Engineer: The target is a lysozyme inhibitor LprI-like N-terminal domain-containing protein from Gammaproteobacteria.

Target sequence: MKKYWLIIFVCLSFPSFAAKKVLDCDNPRNTLEINDCASLTLTSAQEELSKYLAASVEHNKKDPELVKAIEKAQKDWEVYMKAQCNAVYTQWREGTIRNVMALDCKTQLTKERTHDVWMHFLTYMDSTPPVLPEPSTYFKK

Starting minibinder: DPDALRVVGLEVLRPQSALGRTFRLVRFRFRSGRSITIMGYDLPGRPRPDASDAELLAAARRLADAYNAGDAEARAAVRLPR

Predicted complex (target, then binder):
């Protein structure tokens, strides 16, 4: 019995699996890769929103009433975004495209939110450059 | 009823745009009256987004015929959500 499971542990090396599958989001090959690429796009948009939101809070830190309002608006926006995109997911529940449509919904709303945060809280009334660059709201090739 | 899950109809749907991509869609209708929508790149030959409706329908028919014949790969590709 001791000899059997020692042999089994040696057989679990799978270096070829890691080398075989490289995700190419310019040429996804199937539903799994499409969904993985869509998820990466959403993650990138969420990281950008997090960066701009953190900058808006830091930039306005001497006005705690404004900071509280910014944070409240973000929480309410998250509730709205989740509800809206869950409705899109439900609309497409009978299709293999359902995850793409929900992820597209979340990505679009997240990019639009980042631009709104920038426009209201990271720009100046004069010619002073914005605290951060104007974020993109469009998909480009 | 084992025949309830046979594919008995195919319909090319209006294209969908999402995440900067165009998706072609074919509805697979089952004898039960239920249906599933399959993306074009999940079809045999992976027709391009600019393929004609006839090309999409031909690819979808190949998949539906394989599904109805019990092909394991086709059965995995054409599955009803729970």
């Amino acid at each position: 019995m001791k000899k059997y499971w020692l042999i089994i542990f040696v057989c679990l090396s799978f270096p070829s699996f890691a080398a075989k599958k490289v995700l190419d989001c310019d040429n996804p090959r199937n539903t799994l890769e499409i969904n993985d690429c869509a998820s990466l796009t959403l993650t990138s948009a969420q990281e950008e929103l997090s960066k701009y939101l953190a900058a808006s809070v830091e930039h306005n830190k001497k006005d705690p009433e404004l900071v509280k309002a910014i944070e409240k608006a973000q929480k309410d926006w998250e509730v709205y975004m989740k509800a809206q995109c869950n409705a899109v997911y439900t609309q497409w529940r009978e299709g293999t495209i359902r995850n793409v449509m929900a992820l597209d919904c979340k990505t679009q709303l997240t990019k639009e939110r980042t631009h709104d945060v920038w426009m209201h809280f990271l720009t100046y009334m004069d010619s002073t450059p914005p605290v951060l660059p104007e974020p993109s709201t469009y998909f480009k090739k | 009823d084992p025949d309830a899950l046979r594919v008995v109809g195919l319909e090319v749907l209006r294209p969908q745009s999402a995440l900067g991509r165009t998706f072609r869609l074919v509805r697979f209708r089952f004898r039960s009256g239920r249906s599933i929508t399959i993306m074009g790149y999940d079809l045999p030959g992976r027709p391009r987004p600019d393929a004609s409706d006839a090309e999409l329908l031909a690819a979808a028919r190949r998949l539906a015929d394989a599904y109805n014949a019990g092909d394991a790969e086709a059965r995995a590709a054409v599955r009803l959500p729970r």

Analyst: All structures and binding changes here come from a model's prediction of each variant's interface, not from measurement.

Engineer: The first trial mutates the binder with Q16R in strand 2 and M39D in strand 4. What happens?

Analyst: The pair is predicted to be neutral, so the starting design remains the incumbent. Gln16 lies against target Trp92, whereas arginine only grazes target Met101. Asp39 keeps methionine's backbone hydrogen bond to target Thr96 and its contact with Ile97, but no longer packs against Thr31 or Thr96. The binder shifts, trading other contacts too.

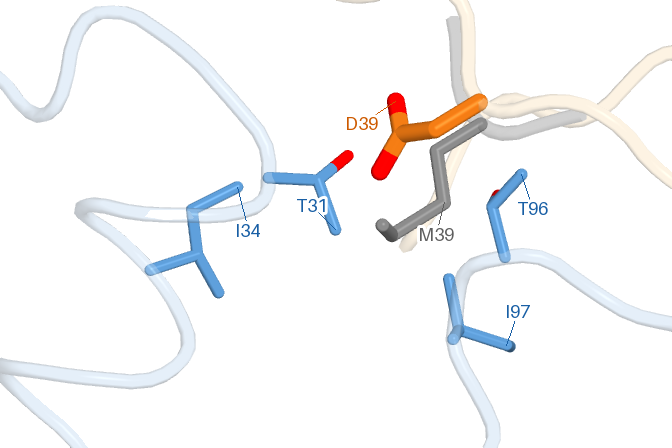
M39D is shown near target Thr31, Ile34, Thr96 and Ile97, with the old side chain gray, the new one orange and target residues blue. The close-ups each come from a single predicted structure, whose polar contacts are dashed; the text goes by what most predictions agree on, which may be fewer bonds.

Engineer: What about F23L in strand 3, with M39R?

Analyst: The calculation strongly disfavors them and cannot place the binder reliably. In the incumbent, Phe23 covers a hydrophobic patch formed by target Ile34, Ile97 and Val100, and Met39 also meets Ile97. Leucine may underfill the patch, or arginine's charge may suit it poorly.

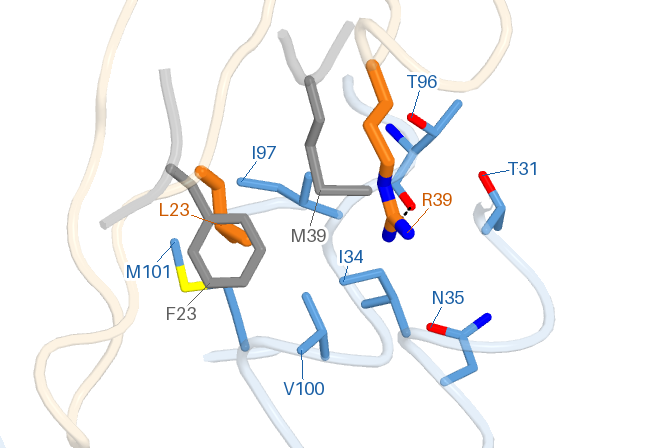
F23L and M39R are shown with target Thr31, Ile34, Thr96, Ile97 and Val100.

Engineer: And the loop mutations Y41F and D42N?

Analyst: Their predicted effect is neutral. Phe41 keeps tyrosine's contacts with target Asn30 and Ile34 and adds Pro28 and Arg29. Asn42 hydrogen-bonds to target Thr31 as aspartate does, suggesting the charge is dispensable. Elsewhere, the binder loses backbone bonds to target Thr96.

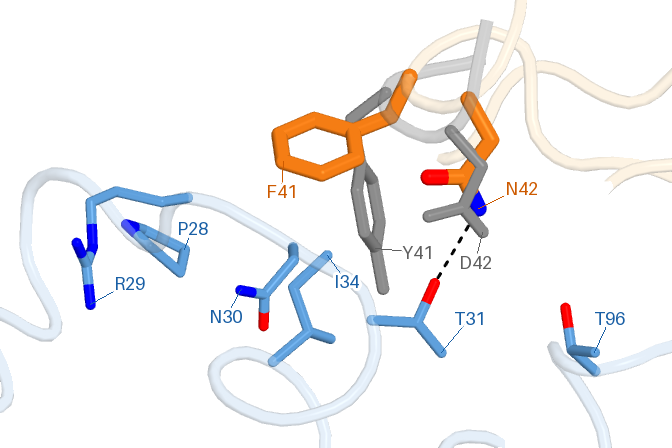
Y41F and D42N appear beside target Pro28, Arg29, Asn30, Thr31 and Ile34.

Engineer: How does M39D fare with the loop mutation R46A?

Analyst: This pair is predicted to be beneficial and gives a new incumbent. Asp39 replaces methionine's packing against target Thr31 and Thr96 with hydrogen bonds, and binder Ile38 settles against Thr96. Ala46 gives up arginine's packing and hydrogen bond with target Arg29. A carboxylate plausibly suits the threonines, but M39D brings no gain alongside Q16R, so neither mutation earns sole credit.

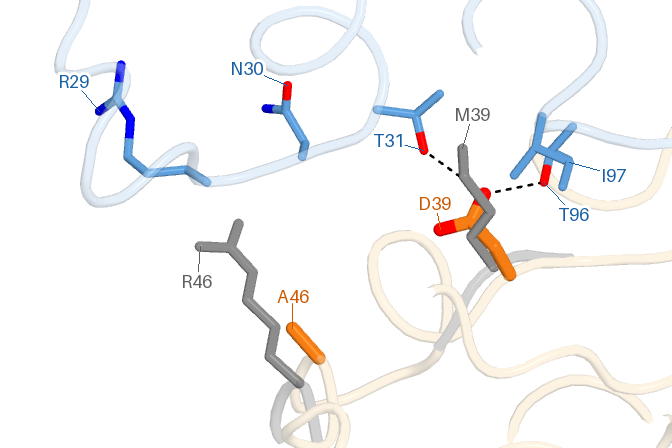
M39D and R46A are shown with target Arg29, Thr31, Thr96 and Ile97.

Engineer: On that background, what do R21L in strand 3 and T37R in strand 4 do?

Analyst: They come out neutral in the calculation and are not kept. Leu21 loses arginine's hydrogen bond to the backbone of target Cys25 but touches Pro28 and Ile34. Arg37 reaches target Trp92 while retaining the backbone pairing with Glu94 and Thr96, which does not require a threonine side chain.

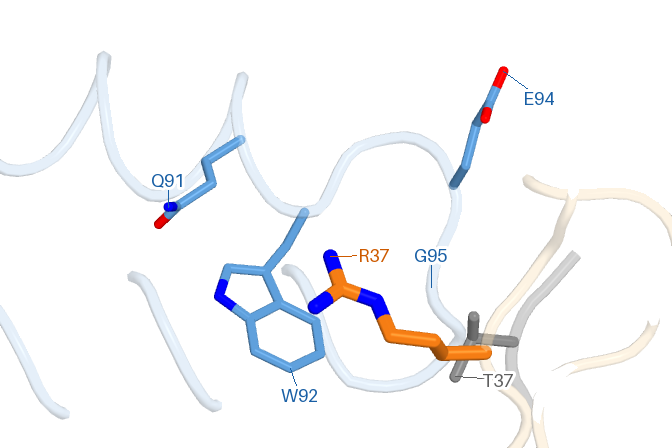
T37R appears beside target Gln91, Trp92, Glu94 and Gly95.

Engineer: What about L19P in a loop and I36T in strand 4?

Analyst: They are heavily disfavored, with no dependable predicted pose. The incumbent's Leu19 rests against target Ala38, Asp104 and Thr107, and its backbone bonds to Asp104 and Tyr138. Binder Ile36 merely brushes target Glu94. Proline lacks an amide hydrogen and restricts the backbone, so it may disrupt the loop's hold, though I36T could contribute.

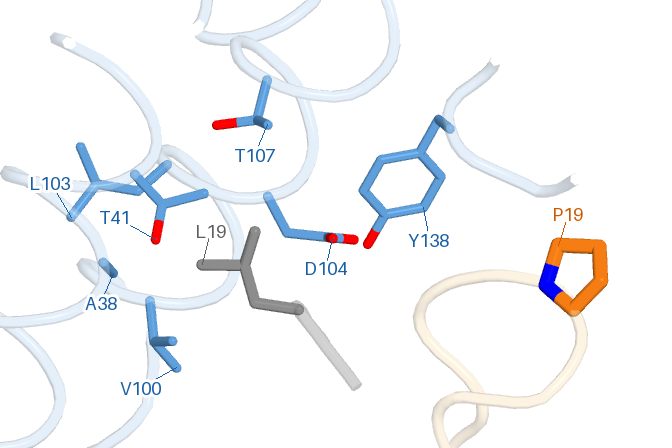
L19P is overlaid on the incumbent's pose near target Ala38, Asp104, Thr107 and Tyr138.

Engineer: And F23Y with D39E?

Analyst: The prediction is strongly deleterious. Tyr23 meets the same target residues as phenylalanine, while Glu39 loses aspartate's side-chain bond to target Thr96 and its contact with Ile97. A hydroxyl in a hydrophobic patch could be costly, as could the longer acid, and this trial cannot separate them.

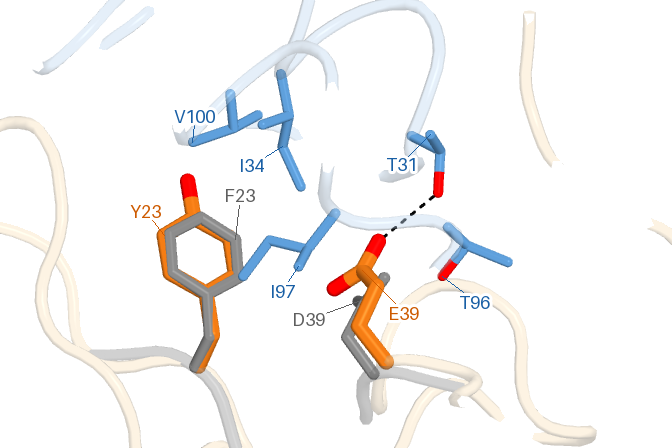
F23Y and D39E are shown with target Thr31, Ile34, Thr96, Ile97 and Val100.

Engineer: How about R21S, with I38T in strand 4?

Analyst: The calculation disfavors them by a wide margin. Ser21 loses arginine's contacts with target Cys25 and Pro28, and Thr38 scarcely reaches target Thr96, against which isoleucine packs. Both side chains become smaller, and either loss could matter.

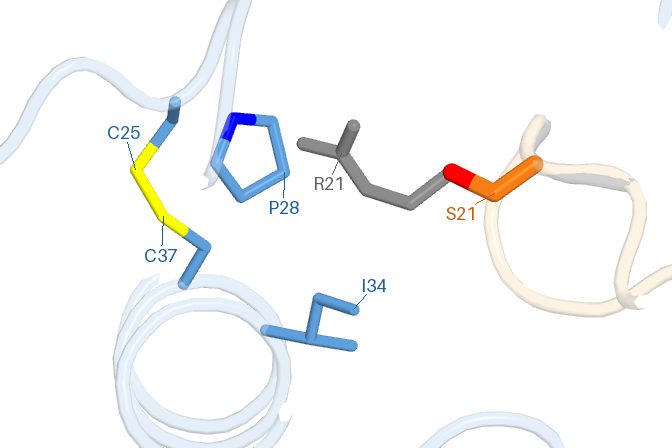
R21S appears with target Cys25, Pro28, Ile34 and Cys37.

Engineer: What comes of S35T and I36T, both in strand 4?

Analyst: They are predicted to be deleterious. Binder position 35 still only skims target Glu94, while Thr36 gains a hydrogen bond to that residue's backbone. Contacts rearrange elsewhere, with binder Gln16 leaving target Trp92 and Ile97, which may outweigh the gains.

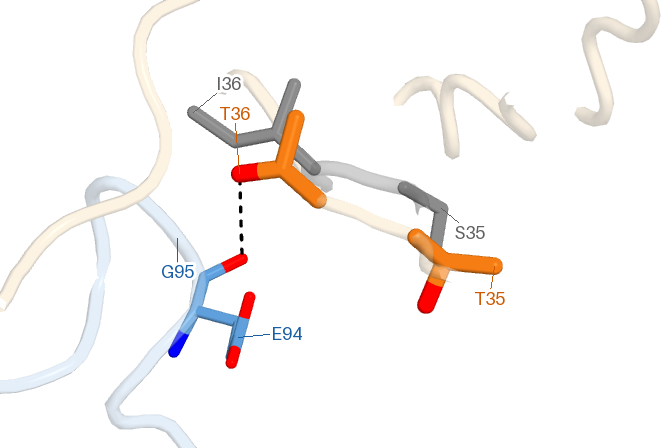
S35T and I36T are shown beside target Glu94 and Gly95.

Engineer: And L25N in strand 3, with S35E?

Analyst: The computed result is neutral. Asn25 gives up most of leucine's packing against target Trp92 and Ile97, and Glu35, like serine, hardly meets target Glu94. Close packing at binder position 25 therefore seems dispensable here.

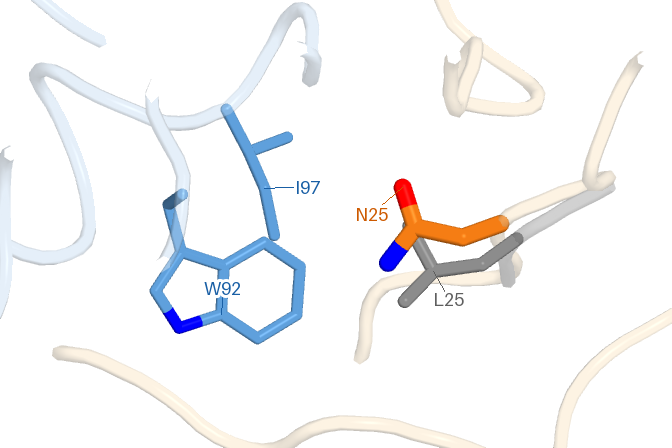
L25N appears beside target Trp92 and Ile97.

Engineer: What do F23Q and I36V do?

Analyst: The calculation disfavors them. Gln23 keeps target Ile97 and picks up Met101 but loses Ile34 and Val100, and the binder shifts. Val36 stays as marginal as isoleucine. A polar amide is probably a poor substitute for the ring, although its effect is not isolated.

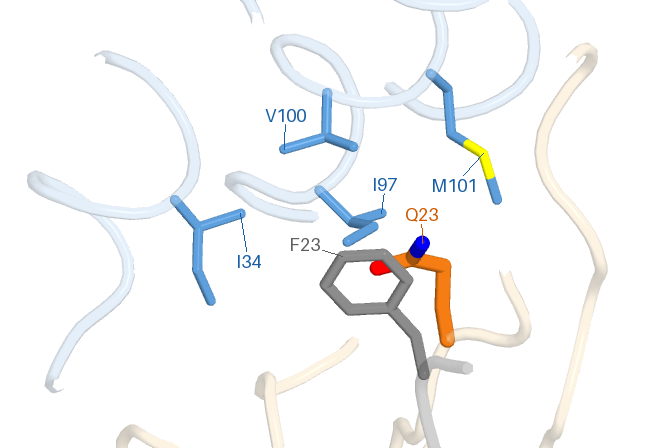
F23Q is shown with target Ile34, Ile97, Val100 and Met101.

Engineer: What about R21V, with P81N in the C-terminal tail?

Analyst: Predicted binding is essentially unchanged. Val21 loses target Cys25 and Pro28, and Asn81 loses proline's contact with target Glu94. Since Arg21's contacts seem expendable, I38T becomes the likelier cause of the drop seen when it accompanies R21S.

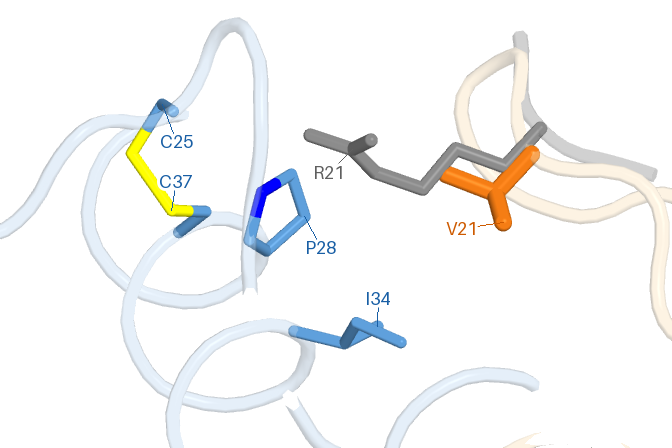
R21V appears with target Cys25, Pro28, Ile34 and Cys37.

Engineer: How does Y41R fare with V78F in helix 2?

Analyst: The calculation favors this variant, and it becomes the incumbent. Arg41 keeps target Ile34 but loses Asn30, and binder position 78 makes no lasting contact before or after, so these local contacts do not explain the gain. Binder Leu80 now lies against target Glu94, Gly95 and Thr96. That may more than repay binder Asp39's loss of its packing and side-chain hydrogen bonds.

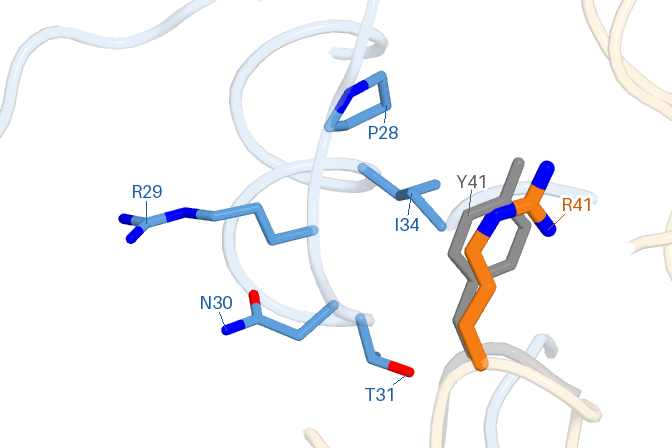
Y41R is shown with target Pro28, Arg29, Asn30, Thr31 and Ile34.

Engineer: From there, what about A18E in strand 2, with F23E?

Analyst: They are predicted to be severely deleterious, leaving the binder's placement uncertain. The incumbent's Ala18 sits against target Val100 and Asp104, where a glutamate could be crowded and repelled. Glu23 would bring a charge into the hydrophobic patch that phenylalanine covers.

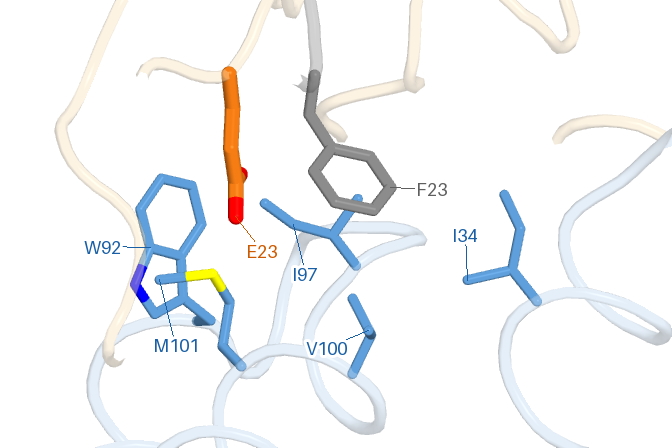
F23E is overlaid on the incumbent's pose near target Ile34, Trp92, Ile97 and Val100.

Engineer: And Q16M with A18D?

Analyst: These are strongly disfavored, and no reliable pose emerges. Asp18 would put an acid beside target Asp104, so repulsion is again plausible. Replacing Gln16 may also disturb its fit against target Trp92 and Ile97.

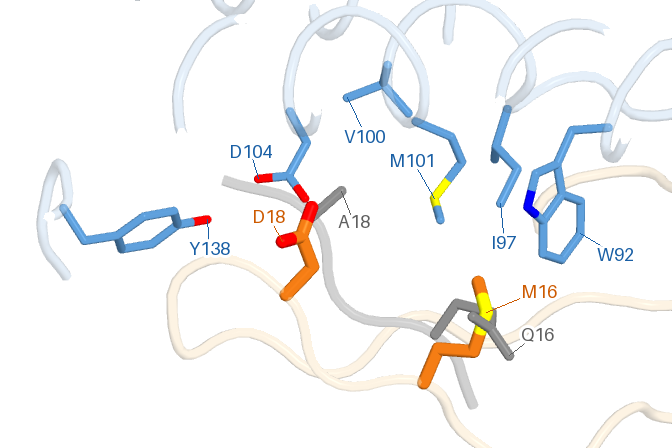
Q16M and A18D are overlaid on the incumbent's pose near target Trp92, Ile97, Val100 and Asp104.

Engineer: What happens with T37L and I38L?

Analyst: The predicted effect is large and deleterious. Leu37 keeps the backbone pairing and adds contacts with target Trp92, Glu94 and Gly95, but Leu38 loses most of isoleucine's contact with target Thr96. In the binder's tail, Leu80 and Pro81 let go of target Arg98. As with I38T, this hints that isoleucine's shape matters, though neither trial isolates it.

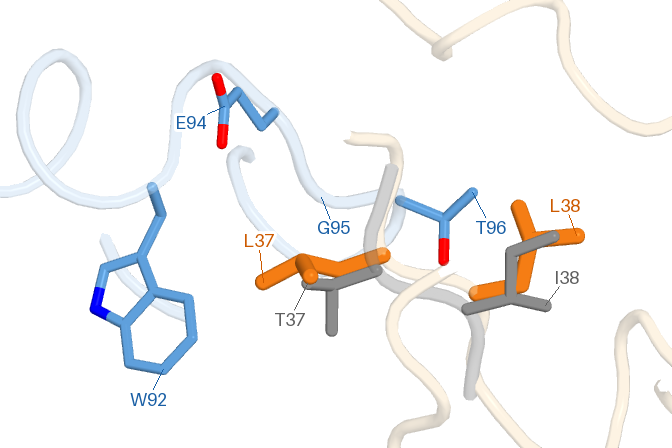
T37L and I38L appear with target Trp92, Glu94, Gly95 and Thr96.

Engineer: Which design is best overall?

Analyst: The one carrying M39D, Y41R, R46A and V78F. The calculation strongly favors it over the start and models its interface confidently.

Final sequence: DPDALRVVGLEVLRPQSALGRTFRLVRFRFRSGRSITIDGRDLPGAPRPDASDAELLAAARRLADAYNAGDAEARAAFRLPR

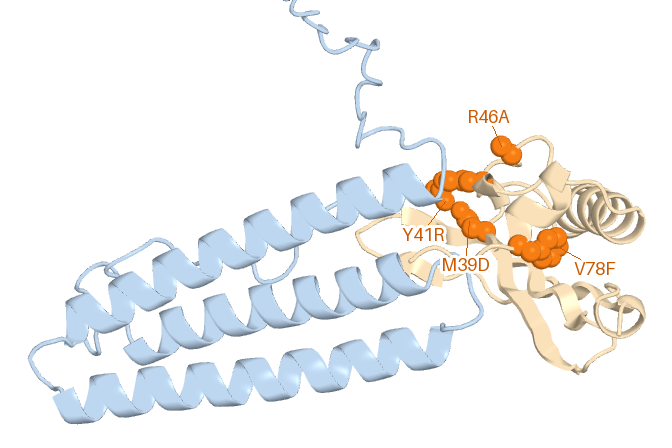
The final complex shows the target in pale blue and the binder in pale orange, with side chains that differ from the start as orange spheres.

Engineer: So what does this target want from a binder?

Analyst: The predictions favor nonpolar side chains against its helices: Phe23 on target Ile34, Ile97 and Val100, a small Ala18 beside target Asp104, and Leu19 on target Ala38 and Thr107 with its backbone free to hydrogen-bond. They also favor a strand that pairs through position 37 with target Glu94 and Thr96, followed by Ile38 and a short Asp39, and a tail that lays Leu80 and Pro81 over the same target loop. Binder positions 21, 25 and 42 appear more tolerant.

Because the mutations come in pairs, these preferences are inferences. The predictions argue against acids at binder position 18, proline at 19, smaller or more polar residues at 23, and arginine or glutamate at 39, and they favor keeping the isoleucines at 36 and 38.